Researcher: The target is a DUF2147 domain-containing protein from Burkholderiales: MTRGILAGLLLAVTGSVWAQANPAGLWRTIDDESGKEKSLVRIVESGGVYTAKVEKITDPAKAAEVCEKCSDERKGQPIVGMTILRGVKQDADDKGLWDGGDILDPKNGKVYKVRLKPIDDGKKLEVRGYIGAPLFGRTQTWIRVE

The starting minibinder is: SLDDFYFPEDPSSPEARAEMRRQFRQFQRQFEVMLEMYINLPNLFFGYGGDDDEQQGHMSPNQQREFQEMIEAYQAYVREFRRYMRQQ

Backbone model:
Amino acid sequence: MTRGILAGLLLAVTGSVWAQANPAGLWRTIDDESGKEKSLVRIVESGGVYTAKVEKITDPAKAAEVCEKCSDERKGQPIVGMTILRGVKQDADDKGLWDGGDILDPKNGKVYKVRLKPIDDGKKLEVRGYIGAPLFGRTQTWIRVE
Amino acid sequence: SLDDFYFPEDPSSPEARAEMRRQFRQFQRQFEVMLEMYINLPNLFFGYGGDDDEQQGHMSPNQQREFQEMIEAYQAYVREFRRYMRQQ
Repeated sequence: MTRGILAGLLLAVTGSVWAQANPAGLWRTIDDESGKEKSLVRIVESGGVYTAKVEKITDPAKAAEVCEKCSDERKGQPIVGMTILRGVKQDADDKGLWDGGDILDPKNGKVYKVRLKPIDDGKKLEVRGYIGAPLFGRTQTWIRVE
Repeated sequence: SLDDFYFPEDPSSPEARAEMRRQFRQFQRQFEVMLEMYINLPNLFFGYGGDDDEQQGHMSPNQQREFQEMIEAYQAYVREFRRYMRQQ
């Protein structure tokens, strides 16, 4: 309870603490086994709509790779700089959740529906890709850099 | 959870039964796609940037739990679908 008093006043004067509210930012994707960073993904918000681009692929040997298996306009395009997340908005009924959009996996060219959930005071992002019902999905956790 | 699945109120309705058959085939296909993705185990949303031999296919404990929950919920759905379709 003690943090809420100071945060409330500061939010009125300095604006919202970015780590609490939304998925915008720069994120590290992590290899689950090695713990190594695989890429940097930047999520930006414009007009309530969130999009994400691959900002960096950490392995320099893969930095020039293209999406060979994509089936849309991204086919054959460089993965660095590619928009991989589109159309995501804050959920109208659950303000801790962002959904309604999709995410591309550039390795296999498949597009999934996506849910984003900031956790750990905004330091981490649960990214759930699913097909049809949210039950048929898989979750990754990304780590905030910015 | 079965709360994620829709069952129309009148199981004797031909329209409801046709819709349930379409839903069942759709969910079966969705489940099969997600099984394939769990089996092939590169990172689901972004497999670039790792070592070339990331074909090891290890799931974290959280991923294993999610996978098991998906299996169990789908099995429950199939059971309830069969029960629904037996009503006339």

All structures and binding effects here are computed predictions, with none measured in a laboratory.

How does the binder fare with M34L/G50D, one swap in its first helix and one in a loop?

Modeller: That variant underperforms the starting design in silico, so the start remains the parent. Leucine keeps position 34 hydrophobic but adds a branch, while aspartate puts a charge in place of a flexible glycine. Neither design has a reliable placement on the target, so contacts cannot explain the difference.

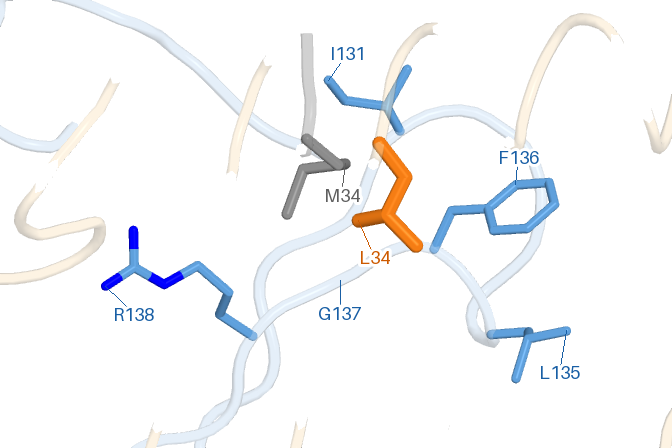
Binder swap M34L, with the old side chain in gray, the new one in orange, and target residues I131, F136 and R138 among those in blue. In every panel, a dashed line is a polar contact in that particular model; the text counts only contacts that most of the models share.

Researcher: What about F5E/Q56R, both in loops?

Modeller: The pair is expected to hurt and is not kept. It exchanges an aromatic ring for an acid and a neutral amide for a positive charge, and the binder's position stays uncertain.

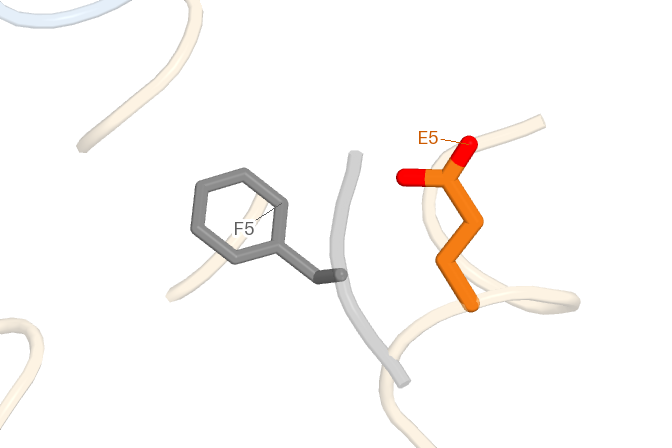
Binder swap F5E, with the old binder laid onto the new pose and no target residue near enough to draw.

Researcher: And E36M/M70V, in the first and second helices?

Modeller: This also underperforms in silico. Position 36 loses its charge and position 70 becomes shorter and branched, but without a dependable pose I cannot tie either change to the target.

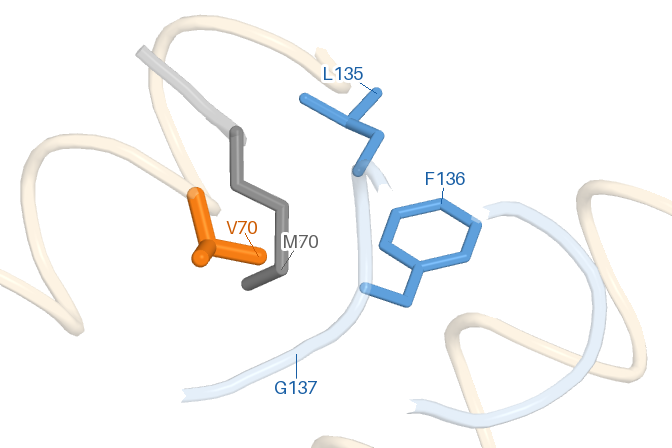
Binder swap M70V with target residues L135, F136 and G137.

Researcher: What does M34E do alone in the first helix?

Modeller: It is expected to hurt, so methionine stays. A charge may be unwelcome in place of that hydrophobic side chain, though the complex is too uncertain to show why.

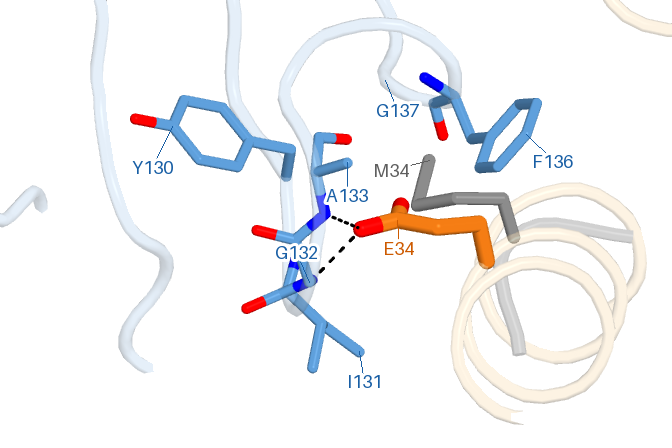
Binder swap M34E near target Y130, I131 and F136, with the old binder laid onto the new pose.

Researcher: And M70Y alone, in the second helix?

Modeller: It underperforms the parent in silico and is set aside. Tyrosine is bulkier and less adaptable than methionine, but again there are no trustworthy contacts to compare.

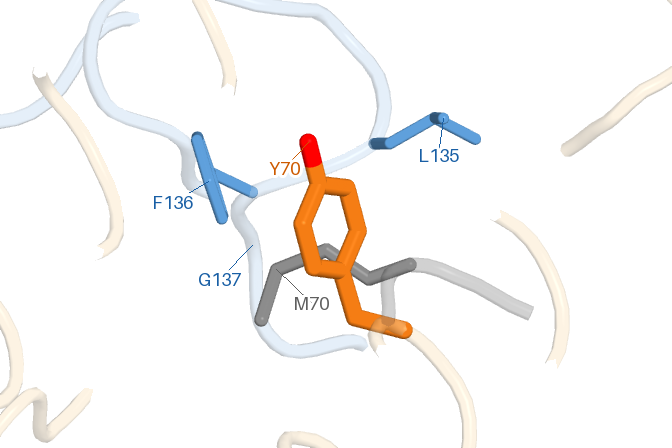
Binder swap M70Y beside target L135, F136 and G137.

Researcher: How about M37D/F45P, in the first helix and the loop after it?

Modeller: This variant outperforms the start by a wide margin in silico and becomes the parent. The binder now has a well-defined placement. Its D37 forms a salt bridge with target K110, hydrogen bonds to and rests against target Y112, and makes a backbone hydrogen bond with target R138. Binder P45 lies against target D105 and K107.

Aspartate plausibly suits the lysine's charge and the tyrosine's hydroxyl, while proline may stiffen the loop in a useful shape. The swaps arrive together, so neither gets sole credit.

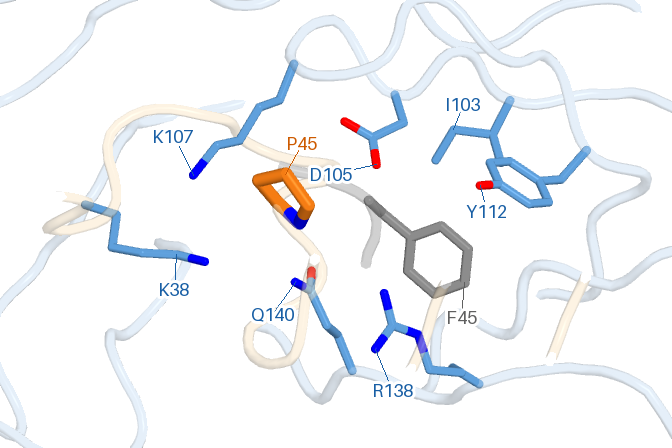
Binder swap F45P among target residues including D105, K107, Y112 and Q140.

Researcher: On that parent, what does Y38D do in the first helix?

Modeller: It is expected to hurt badly, and Y38 stays. The tyrosine lies against target R138 and hydrogen bonds to the backbone of target G137, whereas the variant has no reliable pose. An acid near arginine might look attractive, but aspartate probably lacks the ring's reach and packing surface.

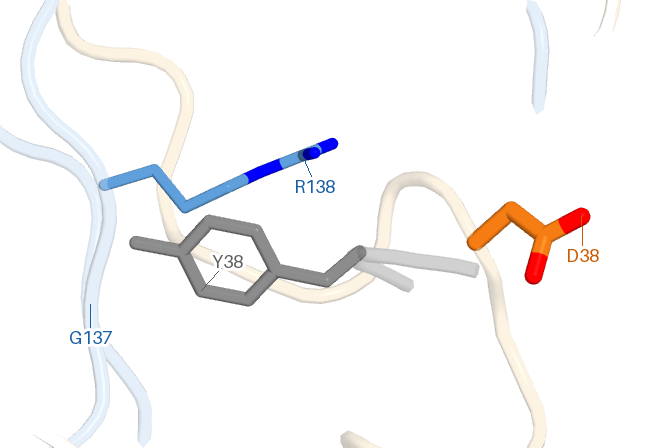
Binder swap Y38D by target G137 and R138, with the variant laid onto the earlier design's pose.

Researcher: And M34A, one helical turn earlier?

Modeller: It underperforms heavily in silico. In the parent, M34 nestles among target Y112, I131, F136, G137 and R138. With alanine the placement becomes uncertain, presumably because a methyl group leaves this largely hydrophobic site unfilled.

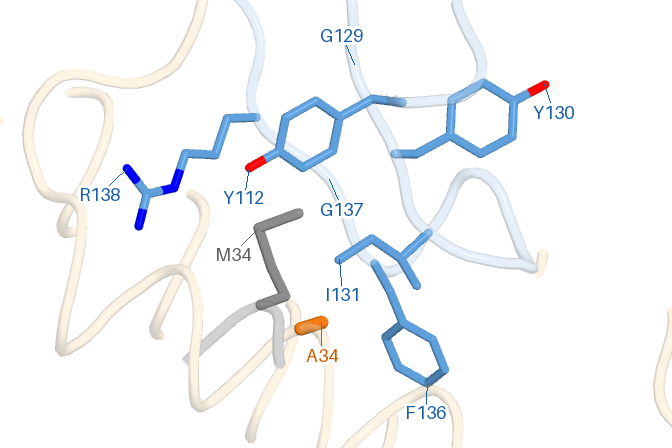
Binder swap M34A with target residues including Y112, I131, F136 and R138.

Researcher: What about M34I/Y74M, with one swap in each helix?

Modeller: Together they are expected to hurt, so the parent stands. Binder I34 keeps target I131, F136 and G137 but loses Y112 and R138, while binder position 74 touches target F136 either way. New contacts appear in the loop, including a hydrogen bond from binder N43 to target E33, but binder D52 loses its salt bridge with target K62. Methionine's longer reach may matter, although this pair does not isolate it.

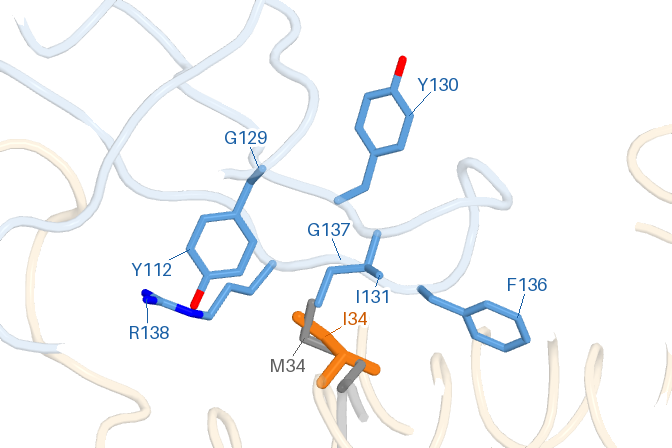
Binder swap M34I with target Y112, I131, F136, G137 and R138.

Researcher: How does Q30L fare, earlier in the first helix?

Modeller: It underperforms by a large margin in silico and is dropped. Q30 contacts target I131, G132 and F136 and hydrogen bonds to the backbone of A133, while leucine retains only F136. Binder M34 also loses target Y112, and binder D37 loses its backbone hydrogen bond with target R138. A polar group may fit better beside this target loop, despite its hydrophobic side chains.

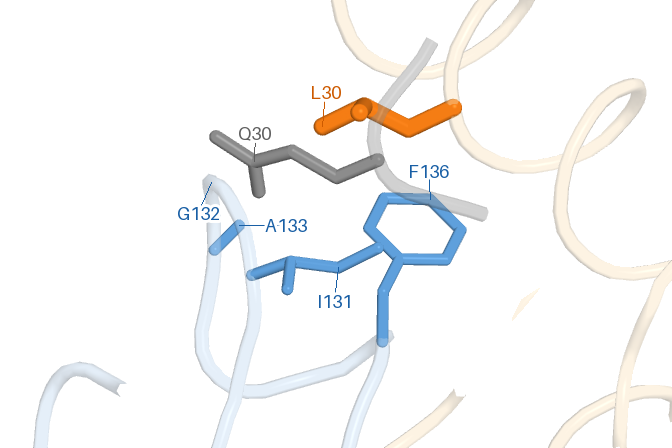
Binder swap Q30L near target I131, G132, A133 and F136, with the old binder laid onto the new pose.

Researcher: And F5T/Q30F, pairing that position with the N-terminal loop?

Modeller: The combination is expected to hurt severely, and it cannot be placed with confidence. It removes the binder ring that touches target L135 and puts a bulky, nonpolar ring where glutamine meets the target backbone. Either change could be responsible, and neither is kept.

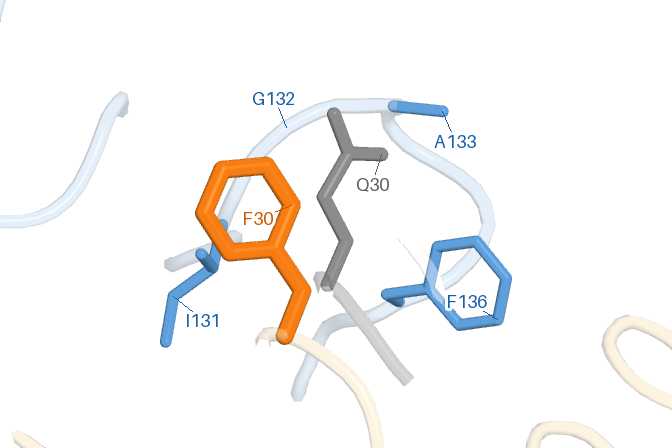
Binder swap Q30F with target I131, G132, A133 and F136.

Researcher: What happens with M70S in the second helix?

Modeller: In silico it greatly underperforms the parent. M70 rests against target F136, and with serine the pose is no longer dependable. A small hydroxyl side chain probably cannot cover that aromatic ring as flexible methionine does.

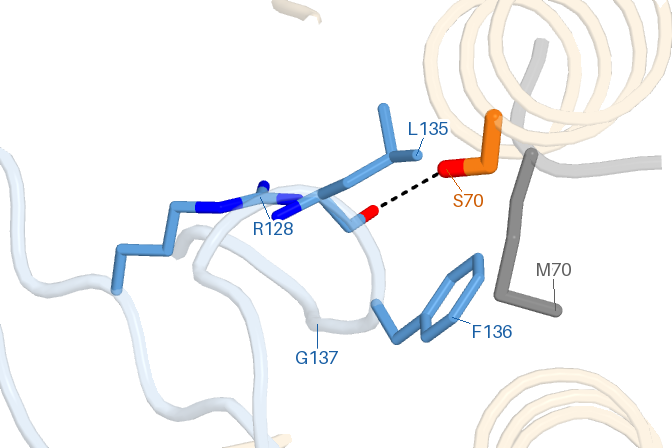
Binder swap M70S with target R128, L135, F136 and G137.

Researcher: And F27N/L44F, in the first helix and the loop between the helices?

Modeller: These swaps are expected to help, and both carry forward. Binder position 27 touches target F136 before and after. F44 keeps leucine's contact with target R138 and adds Y112, and its backbone hydrogen bond moves from target Q140 to R138. A ring may suit those aromatic and arginine neighbours, though its share of the gain is unknown.

Elsewhere, binder D4 gains target P134 and a hydrogen bond to the L135 backbone, and binder F5 reaches target A133. Binder Q30 gives up target G132 and A133, and binder M34 loses target R138, so those contacts appear dispensable.

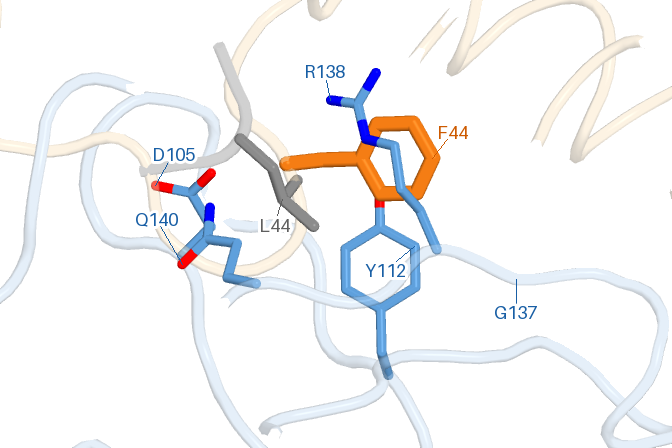
Binder swap L44F among target residues including Y112, R138 and Q140.

Researcher: What does Q30D do in the first helix of this parent?

Modeller: It outperforms the parent in silico and takes its place. Aspartate touches target I131 and F136 just as glutamine does, and the only addition is binder D4 against target L135. The result fits a preference for polar side chains at position 30, but the contacts do not really explain aspartate's advantage.

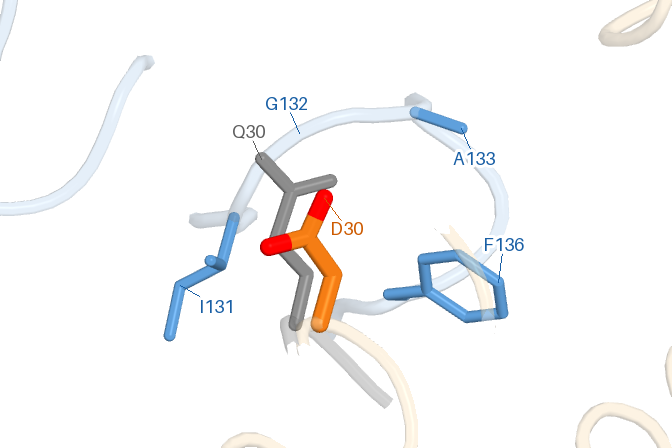
Binder swap Q30D beside target I131, G132, A133 and F136.

Researcher: How about L41N/A73G, in the connecting loop and second helix?

Modeller: The variant is about level with the parent in silico and is not adopted. N41 adds a hydrogen bond to target N108 but loses leucine's contact with target K110 and its backbone hydrogen bond with R138. G73 only grazes target L135, where alanine sits against it. Binder D53 gains a salt bridge with target K107 as binder D52 loses one with target K62, so gains and losses may cancel.

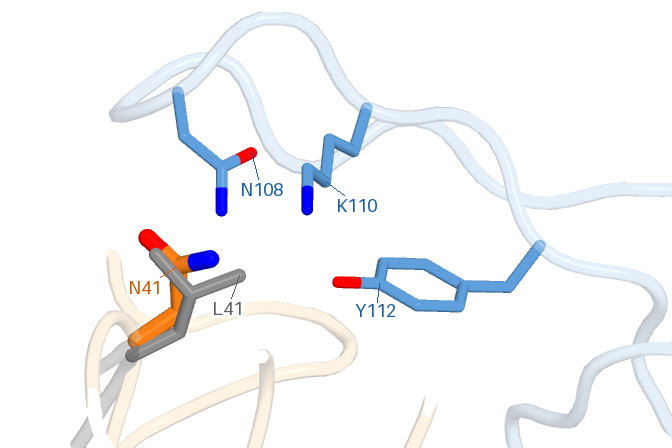
Binder swap L41N with target N108, K110 and Y112.

Researcher: And Y38W in the first helix?

Modeller: It is expected to make little difference, so tyrosine stays. Tryptophan preserves the hydrogen bond to the target G137 backbone and the packing against R138. Set beside Y38D, this suggests the site suits a large ring that can donate a hydrogen bond.

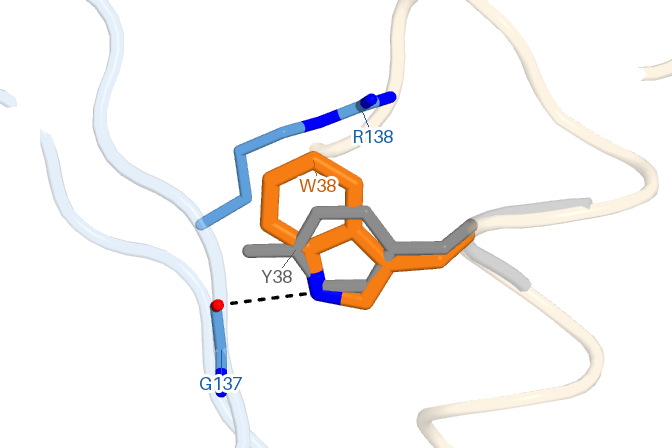
Binder swap Y38W next to target G137 and R138.

Researcher: What about D30N/E66H, one in each helix?

Modeller: That pair underperforms in silico, leaving the parent unchanged. N30 keeps aspartate's contacts with target I131 and F136. Binder E66, however, forms a salt bridge with target R128, lies against R138 and T139, and hydrogen bonds to the T139 backbone, whereas histidine merely brushes T139. Losing that network is a plausible cause, but D30N may contribute, and the bridge from binder D52 to target K62 also disappears.

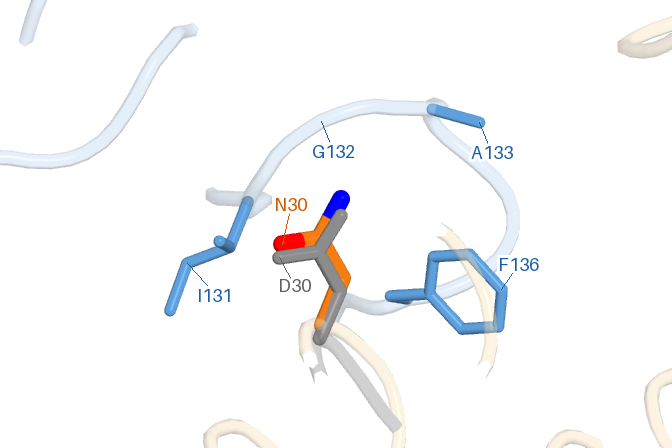
Binder swap D30N with target I131, G132, A133 and F136.

Researcher: And V33I/Y38Q, both in the first helix?

Modeller: They are expected to hurt substantially. Binder position 33 touches target I131 either way. Q38 still contacts target R138 and now hydrogen bonds to it, but tyrosine's bond to the G137 backbone is gone. Binder N62 gains target D32, while binder D52 loses its salt bridge with target K107. This fits a need for a ring at position 38, though isoleucine's extra bulk could also matter.

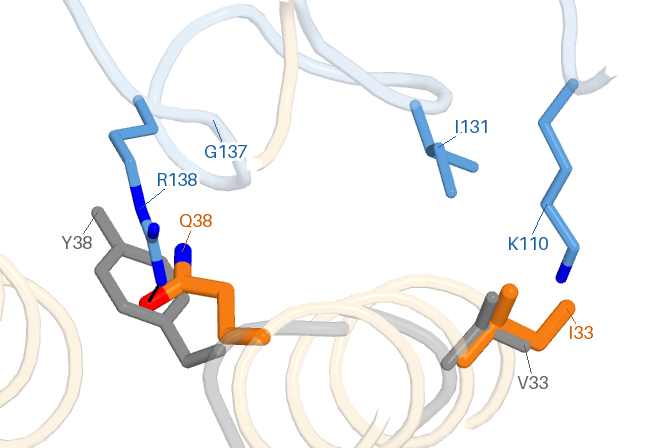
Binder swaps V33I/Y38Q with target K110, I131, G137 and R138.

Researcher: Which design ranks best overall?

Modeller: The one carrying F27N/Q30D/M37D/L44F/F45P, which far outperforms the start in silico and has a confidently predicted interface. Its sequence is: SLDDFYFPEDPSSPEARAEMRRQFRQNQRDFEVMLEDYINLPNFPFGYGGDDDEQQGHMSPNQQREFQEMIEAYQAYVREFRRYMRQQ

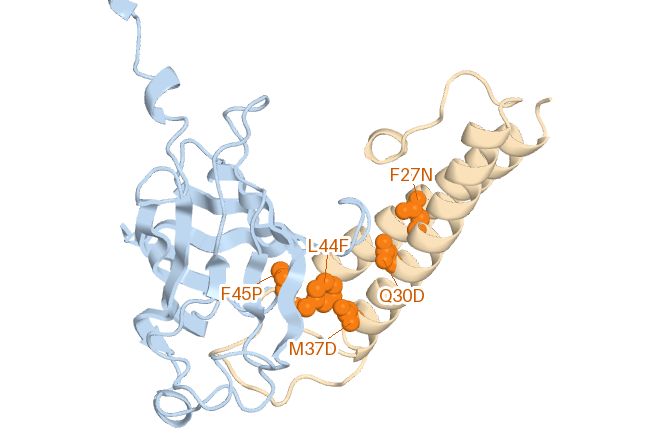
The whole final complex, with the target in pale blue, the binder in pale orange and side chains that differ from the start as orange spheres.

Researcher: What does this target want from a binder?

Modeller: The predictions favor hydrophobic cover for the target loop bearing I131, L135 and F136, especially from methionines at binder positions 34 and 70, with F5, F31 and Y74 alongside. At binder position 30 they favor a polar residue, with aspartate the best of those compared. Binder position 38 appears to need an aromatic hydrogen bond donor, tyrosine or tryptophan, against target G137 and R138.

They also favor acids at binder positions 37 and 66, facing target K110 and R128, and phenylalanine and proline at 44 and 45, although that evidence comes from paired swaps. In the modelled complex, binder F46 fills a hydrophobic site that includes target V41, I103 and W142, and binder Y48 hydrogen bonds to target E65, but no variant tests either.

The predictions argue against shortening or charging binder M34, shrinking M70, putting leucine or phenylalanine at position 30, or replacing the ring at 38 with a smaller polar side chain.